Our starting design is a nanobody, a single antibody domain, directed at a nucleotidyltransferase domain-containing protein from Chloroflexota. Residues are numbered sequentially along each chain shown, not by an antibody scheme.

The target: MPSNTPKPSSHSVVIKSIDRARIEQAVEQYVARLRSEHPQIERVIWFGSWVNGLPSPGSDVDLCLIVSATDKPPRERVADFLPVGFPVGIDLFVYTREEFARLQEAHPGWHASIIAGREL

The starting nanobody: QVQLVESGGGLVQAGGSLRLSCAASGSSDFIQTMGWYRQAPGKQREVVATSYSTGVTNYADSVKGRFTISRDNDKNTVDLQMNNLKPEDTADYYCRARTVDDDGIYGIYWGQGTQVTVSS

Computed backbone of the complex, before any changes:
């Protein structure tokens, strides 16, 4: 039998080259700040390639924010939440609770891809 | 529906410069994000640079200090000034736009790509 080796497997070579620990730490810090500054945030869902598989180098972080209420139309919502100095690209998707529920009916594939993510 | 047309690719010697341009047309939806991605032969597509409508920018670590993204919100164009090019920058470069409509529905659009080849 081959000797047991502490070296990473072929799968972890991709993870090491992407610096997954750095990205996860950045996401955790950013979400903590978001929740601190924006109490209307009810749910934060991290989804997409970082969560459900093998991200490419430089893959965007996809975050869905579900808020209790907002006085802003969809196109104006993201500006209040944008990070400072985030290490990779970030795509923010901001919905009210009611809008997210309607998304399941109107765009079930998109909705499913979001709920398959990790709650933060 | 958004149509993206890239231009500016070509062959350049290492240390040289190129400027890529991308123009978006065909939609009244708000273009929230425009950016540049690249795919080298045999590799997965990766983000190079992203520009938000707010003026916030992000860059891959491998291009920081060498590449500059600039966006004109009135013309819906995004340019990538690439300086001090290296053979490792050889790839197909793709423009990406992200839209949001008044109902909070997001769209993601890709251009057809432009080839950049950096010879040693």
């Amino acid at each position: 039998m081959p000797s047991n080796t502490p070296k990473p497997s072929s799968h972890s070579v991709v993870i090491k080259s992407i610096d997954r620990a750095r990205i996860e730490q950045a996401v955790e810090q950013y979400v903590a700040r978001l929740r601190s500054e924006h109490p209307q945030i009810e749910r934060v869902i991290w989804f997409g390639s970082w969560v459900n598989g093998l991200p490419s180098p430089g893959s965007d972080v996809d975050l869905c924010l579900i808020v209790s209420a907002t006085d802003k139309p969809p196109r104006e919502r993201v500006a209040d939440f944008l990070p400072v100095g985030f290490p990779v690209g970030i795509d923010l998707f901001v919905y009210t609770r009611e809008e997210f529920a309607r998304l399941q009916e109107a765009h079930p594939g998109w909705h499913a891809s979001i709920i398959a993510g990790r709650e933060l | 529906q958004v149509q993206l047309v890239e231009s500016g690719g070509g062959l350049v010697q290492a240390g040289g410069s190129l400027r890529l341009s991308c123009a978006a047309s065909g939609s009244s939806d708000f273009i929230q994000t425009m950016g540049w991605y690249r795919q080298a032969p045999g590799k997965q597509r990766e983000v190079v640079a992203t520009s938000y409508s707010t003026g916030v920018t992000n860059y891959a670590d491998s291009v920081k200090g060498r590449f500059t993204i600039s966006r004109d919100n009135d013309k819906n164009t995004v340019d990538l000034q690439m300086n001090n090019l290296k053979p490792e920058d050889t790839a197909d470069y793709y423009c990406r736009a992200r839209t949001v409509d008044d109902d909070g529905i997001y769209g993601i659009y890709w251009g057809q790509g432009t080839q950049v080849t950096v010879s040693s």

The nanobody's CDR3 lies against the target strand running from Ile90 to Tyr95, while CDR1 and CDR2 cover the target helix bearing Arg75 and Val78 and the loop that follows it. The framework joins in too, reaching the target's Arg22, Ser56, Gly58 and Asp60. Every structure and outcome we will see is a computed estimate, and none has been measured. We compare each variant with the best design so far, the incumbent.

We begin with D101E/Y106H in CDR3, which leaves predicted binding about the same. The binder's Asp101 only grazes the target's Pro74, and glutamate finds no lasting partner. Histidine keeps a ring against the target's Phe93, as Tyr106 does, although the pose shifts. The starting design stays.

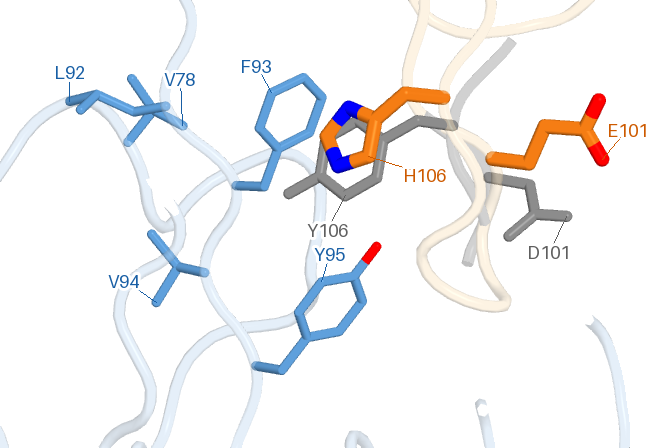
Y106H and D101E near target Phe93 and Tyr95, with old side chains gray, new ones orange and target residues blue. In every panel, a dashed line is a polar contact in that particular model; a bond that most other predictions lack is treated as absent in the text.

Next comes G104L/Y106I, a poorer predicted binder. Leucine reaches the target's Pro74, Tyr95 and Glu99, but the backbone hydrogen bond from the binder's Gly104 to target Tyr95 disappears. Isoleucine still meets target Phe93, now without a ring. Either swap could be responsible, and we keep neither.

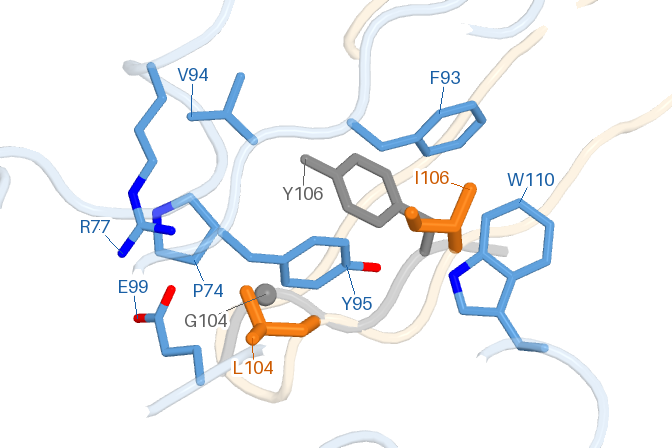
Y106I and G104L with target Pro74, Phe93, Tyr95 and Glu99.

N58V/G104A, in CDR2 and CDR3, gives a better predicted binder. Alanine also gives up glycine's hydrogen bond, but nestles against the target's Pro74 and Tyr95, and the binder's Val100 now meets Pro74 too. Position 58 stays peripheral, with asparagine brushing target Phe86, Val88 and Gly89, and valine only Val88. A methyl group may fit neatly at 104, though we cannot divide the credit. This pair becomes the incumbent.

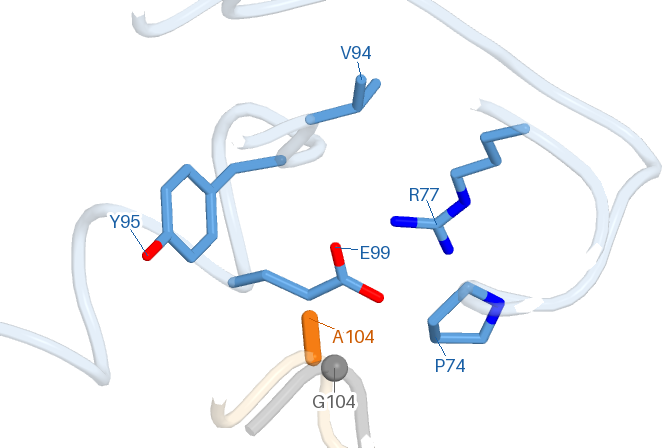
G104A beside target Pro74, Tyr95 and Glu99.

With A104Y/Y106I we get a far poorer predicted binder. In the incumbent, Ala104 sits against the target's Pro74 and Tyr95, while Tyr106 lies on target Phe93 and Tyr95 and hydrogen-bonds to the backbone of Val94. The variant cannot be placed reliably, so we have no new contacts to read. Crowding at 104 and loss of the ring at 106 are both plausible causes.

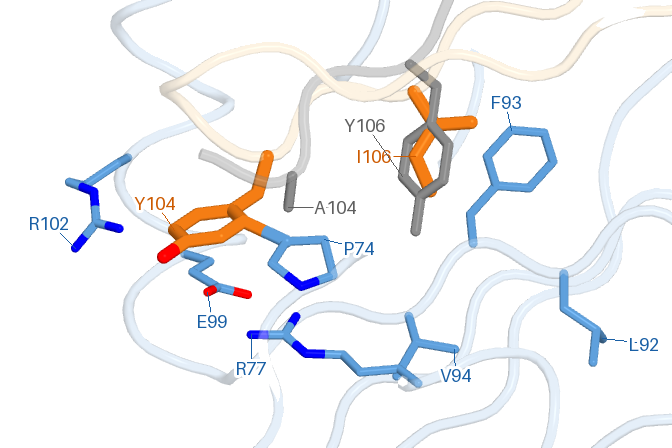
A104Y and Y106I with target Pro74, Phe93, Val94 and Glu99.

Y106M, on its own, makes a much poorer predicted binder. Methionine keeps the contact with the target's Phe93 but loses Tyr95 and the hydrogen bond to Val94, and the binder's Val100 leaves target Pro74. A flexible hydrophobic chain apparently cannot stand in for tyrosine's flat ring and hydroxyl here.

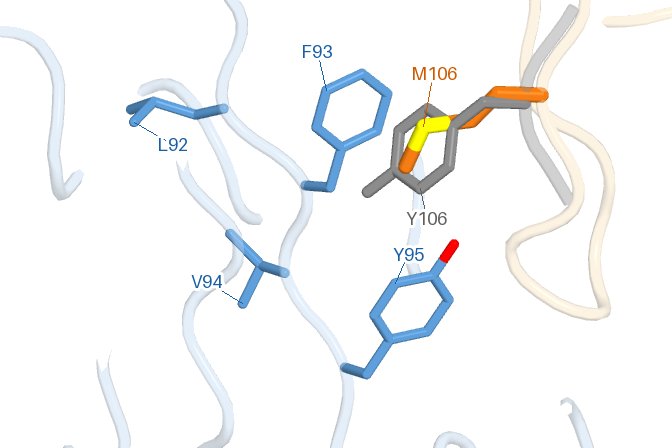
Y106M beside target Phe93, Val94 and Tyr95.

F30L/R96N, spanning CDR1 and CDR3, is a poorer predicted binder. Leucine scarcely reaches the target's Arg75, where Phe30 rested. Short, neutral asparagine loses the salt bridges that Arg96 made with target Asp60 and Asp91. The pose shifts, the binder's Arg98 picks up Asp60 and its Gln32 moves to target Pro74 and Arg75, evidently without making up the loss.

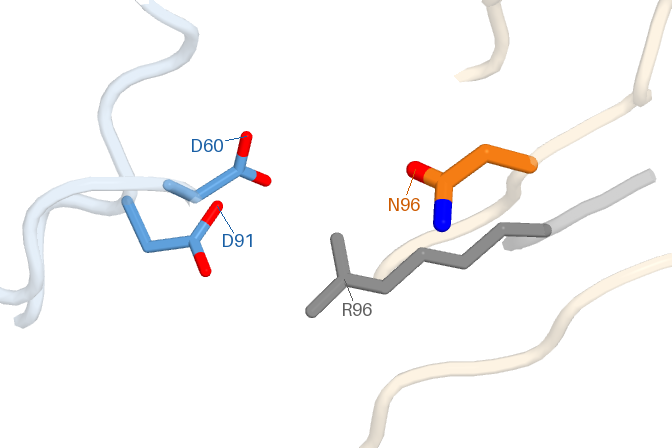
R96N facing target Asp60 and Asp91.

Y52G/Y106N yields a far poorer predicted binder. In CDR2, Tyr52 lies against the target's Leu82 and hydrogen-bonds to the backbone of Ile90, and glycine does neither. Asparagine at 106 retains only target Phe93. With rings removed from separate patches at once, we cannot apportion the damage.

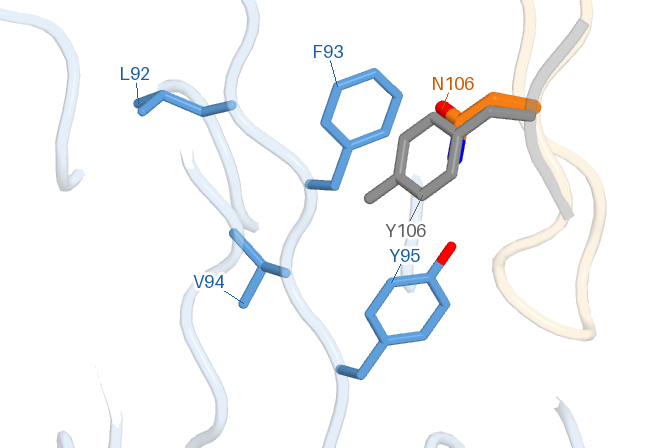
Y106N beside target Phe93, Val94 and Tyr95.

For F30Y, the prediction is essentially unchanged. Tyrosine touches the target's Arg75 more lightly than phenylalanine does, but the binder's Gln32 and the backbone of its Asp29 now engage that arginine, perhaps compensating. The incumbent keeps Phe30.

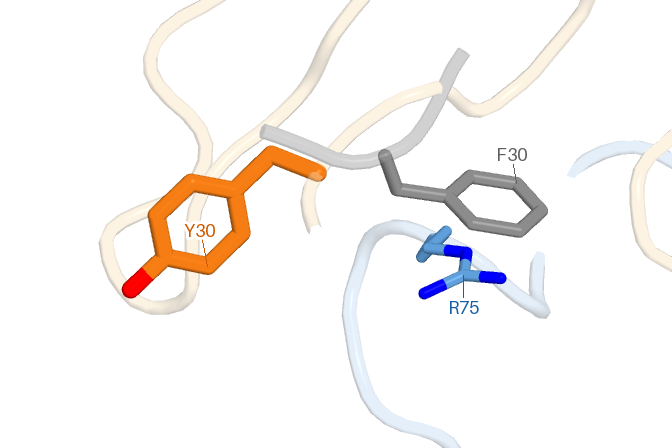
F30Y next to target Arg75.

Now take Y52F/V56F in CDR2, a better predicted binder. Without the hydroxyl, position 52 loses its hydrogen bond, but its ring sits among the target's Val78, Leu82 and Ile90. Phe56 extends valine's contact with target Leu82 to Pro83 and Gly85. The binder's Thr54 and Val58 also settle closer, and its Val47 gains a backbone hydrogen bond with target Gly58. Nonpolar rings seem well suited to this greasy patch, and both swaps are carried forward.

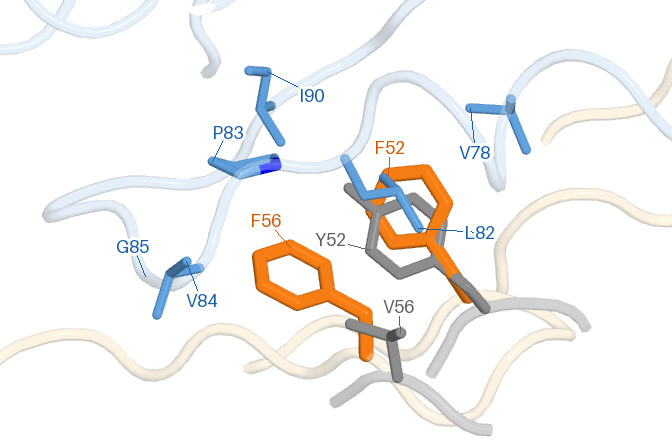
Y52F and V56F around target Val78, Leu82, Pro83, Gly85 and Ile90.

V58F comes out level with the incumbent. The ring spreads from the target's Val88 onto Pro87 and Gly89, but the binder's Phe52 loses target Ile90 and its Arg96 loses the salt bridge to Asp60. Gains and losses may cancel, and valine stays.

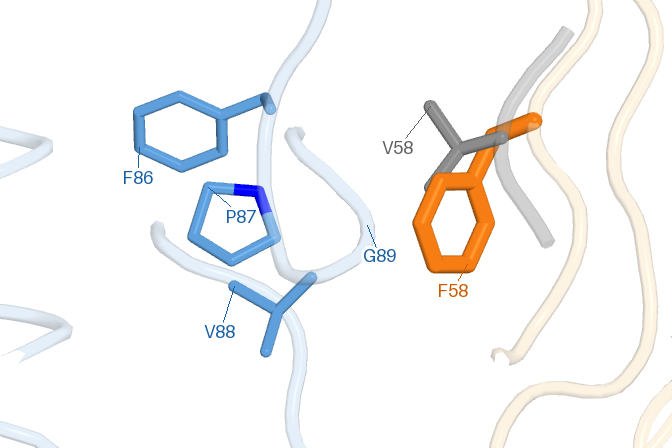
V58F along target Pro87, Val88 and Gly89.

The reversal F56V is a far poorer predicted binder. Valine reaches only the target's Leu82, giving up Pro83 and Gly85, and its binder neighbors Phe52 and Thr54 lose contacts as well. So with Phe52 present, the ring at 56 matters in its own right, probably by helping to seat the whole loop.

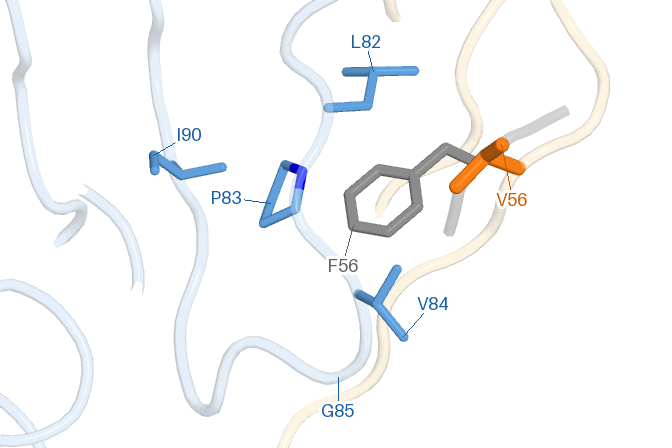
F56V with target Leu82, Pro83 and Gly85.

Its neighbor's swap, F52A, gives a poorer predicted binder. Alanine is too short to reach the target's Val78, Leu82 or Ile90. The pose shifts, and the binder's Gln32, Val47 and Thr54 each give up a contact. This hydrophobic patch appears to need filling.

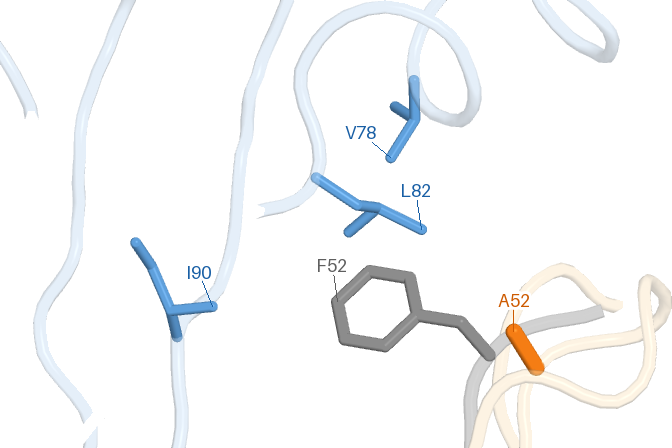
F52A facing target Val78, Leu82 and Ile90.

F30T/I105V produces a much poorer predicted binder. Threonine only skims the target's Arg75, while valine in CDR3 still meets target His107, as isoleucine did. Farther away, the binder's Val47 loses its hydrogen bond and its Val58 slips from target Val88. These modest changes do not readily explain so large a drop.

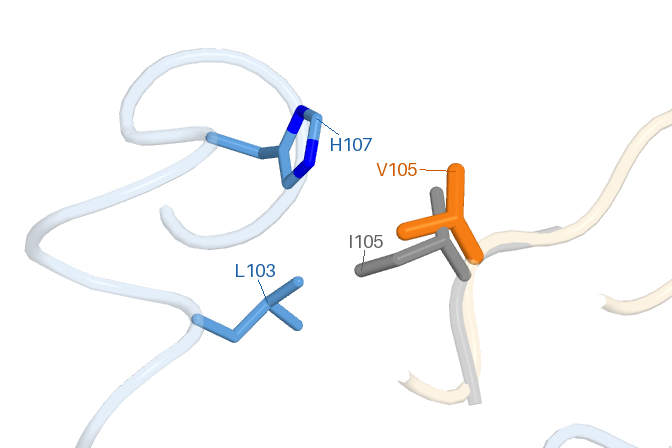
I105V near target Leu103 and His107.

D101I/D103Q, at the tip of CDR3, is a far poorer predicted binder. Neither aspartate had a firm hold on the target. Isoleucine finds none either, and glutamine gains target Pro74. Yet the pose shifts, and the binder's Tyr37, Val47 and Phe52 lose contacts. Perhaps the swaps disturb the loop's shape or charge, though the contacts cannot tell us.

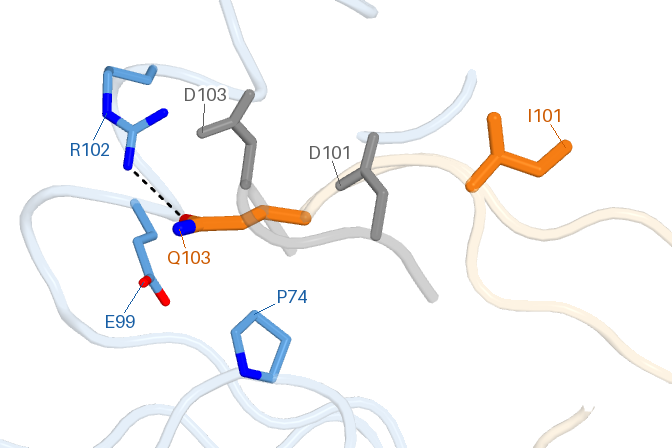
D103Q and D101I near target Pro74, Glu99 and Arg102.

Then comes R98L in CDR3, a better predicted binder. In the incumbent, Arg98 lies across the target's Asp91 and Phe93 and forms a salt bridge with Asp91. Leucine covers the same residues without the charge, and the binder's Gln32 gains a hydrogen bond to the backbone of target Leu92. Since the binder's Arg96 already pairs with Asp91, a compact nonpolar side chain may serve better here. Leu98 joins the incumbent.

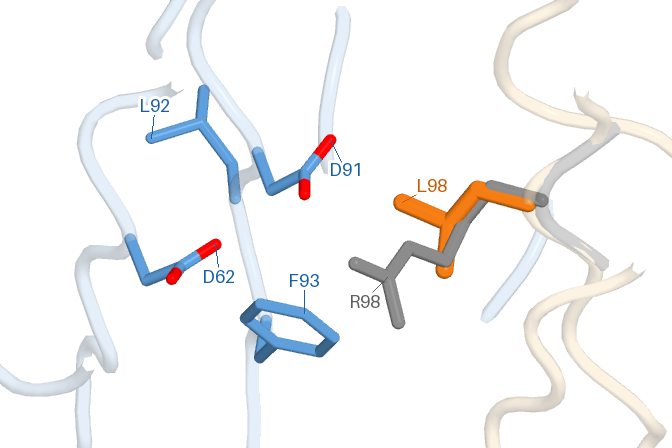
R98L against target Asp91, Leu92 and Phe93.

Q32W in CDR1 makes a far poorer predicted binder. Tryptophan touches the target's Val78, Asp91 and Leu92, but forfeits glutamine's hydrogen bond to the Leu92 backbone, and the binder's Phe52 loses Val78. The bulky ring probably crowds its neighbor while leaving a backbone group unpartnered.

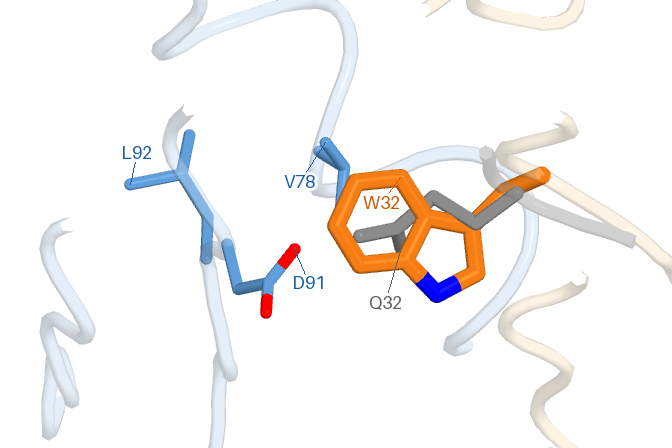
Q32W among target Val78, Asp91 and Leu92.

With D102L/Y106V, the result is a much poorer predicted binder. Position 102 just brushes the target's Pro74 before and after. Valine keeps target Phe93 but loses Tyr95 and the hydrogen bond to Val94. That echoes the methionine variant and points toward position 106, although the swaps are not separated.

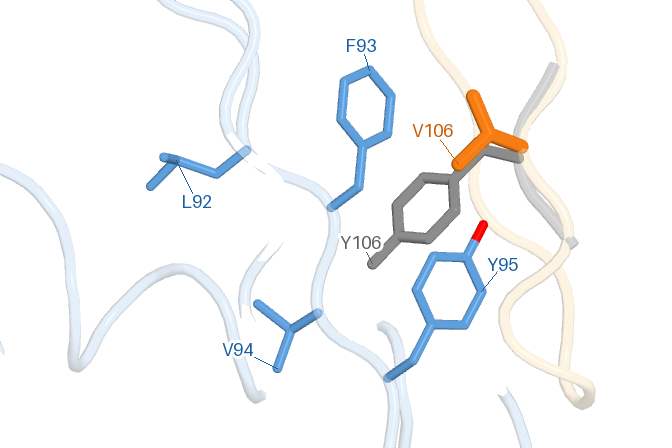
Y106V beside target Phe93, Val94 and Tyr95.

The best design overall therefore carries Y52F/V56F/N58V/R98L/G104A. It is a far better predicted binder than the start, and its interface is modelled with confidence.

Its sequence: QVQLVESGGGLVQAGGSLRLSCAASGSSDFIQTMGWYRQAPGKQREVVATSFSTGFTVYADSVKGRFTISRDNDKNTVDLQMNNLKPEDTADYYCRALTVDDDAIYGIYWGQGTQVTVSS

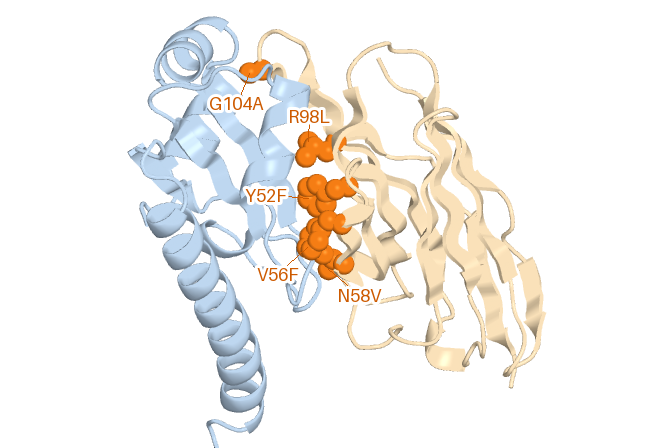
The whole final complex, with the target pale blue, the binder pale orange and side chains that differ from the start as orange spheres.

So what does this target want? The predictions favor nonpolar rings at binder positions 52 and 56, covering the target's Val78, Leu82, Pro83 and Ile90. Along the target strand, they favor leucine at binder position 98 over Asp91 and Phe93, glutamine at 32 bonding to the Leu92 backbone, and tyrosine at 106 meeting Phe93, Val94 and Tyr95. Histidine at 106 held level only in an early paired variant.

On evidence from paired swaps, they also favor a small alanine at binder position 104 against target Pro74 and Tyr95, arginine at 96 facing target Asp60 and Asp91, and an aromatic residue at 30 near target Arg75. Binder position 58 accepts valine or phenylalanine.

The predictions argue against shrinking the CDR2 rings, putting a nonaromatic residue at 106, adding much bulk at 32 or possibly 104, and replacing Asp101 and Asp103 together with neutral residues. A larger side chain can touch more of this target and still make a poorer predicted binder, so check what it costs in hydrogen bonds and in its neighbors' contacts.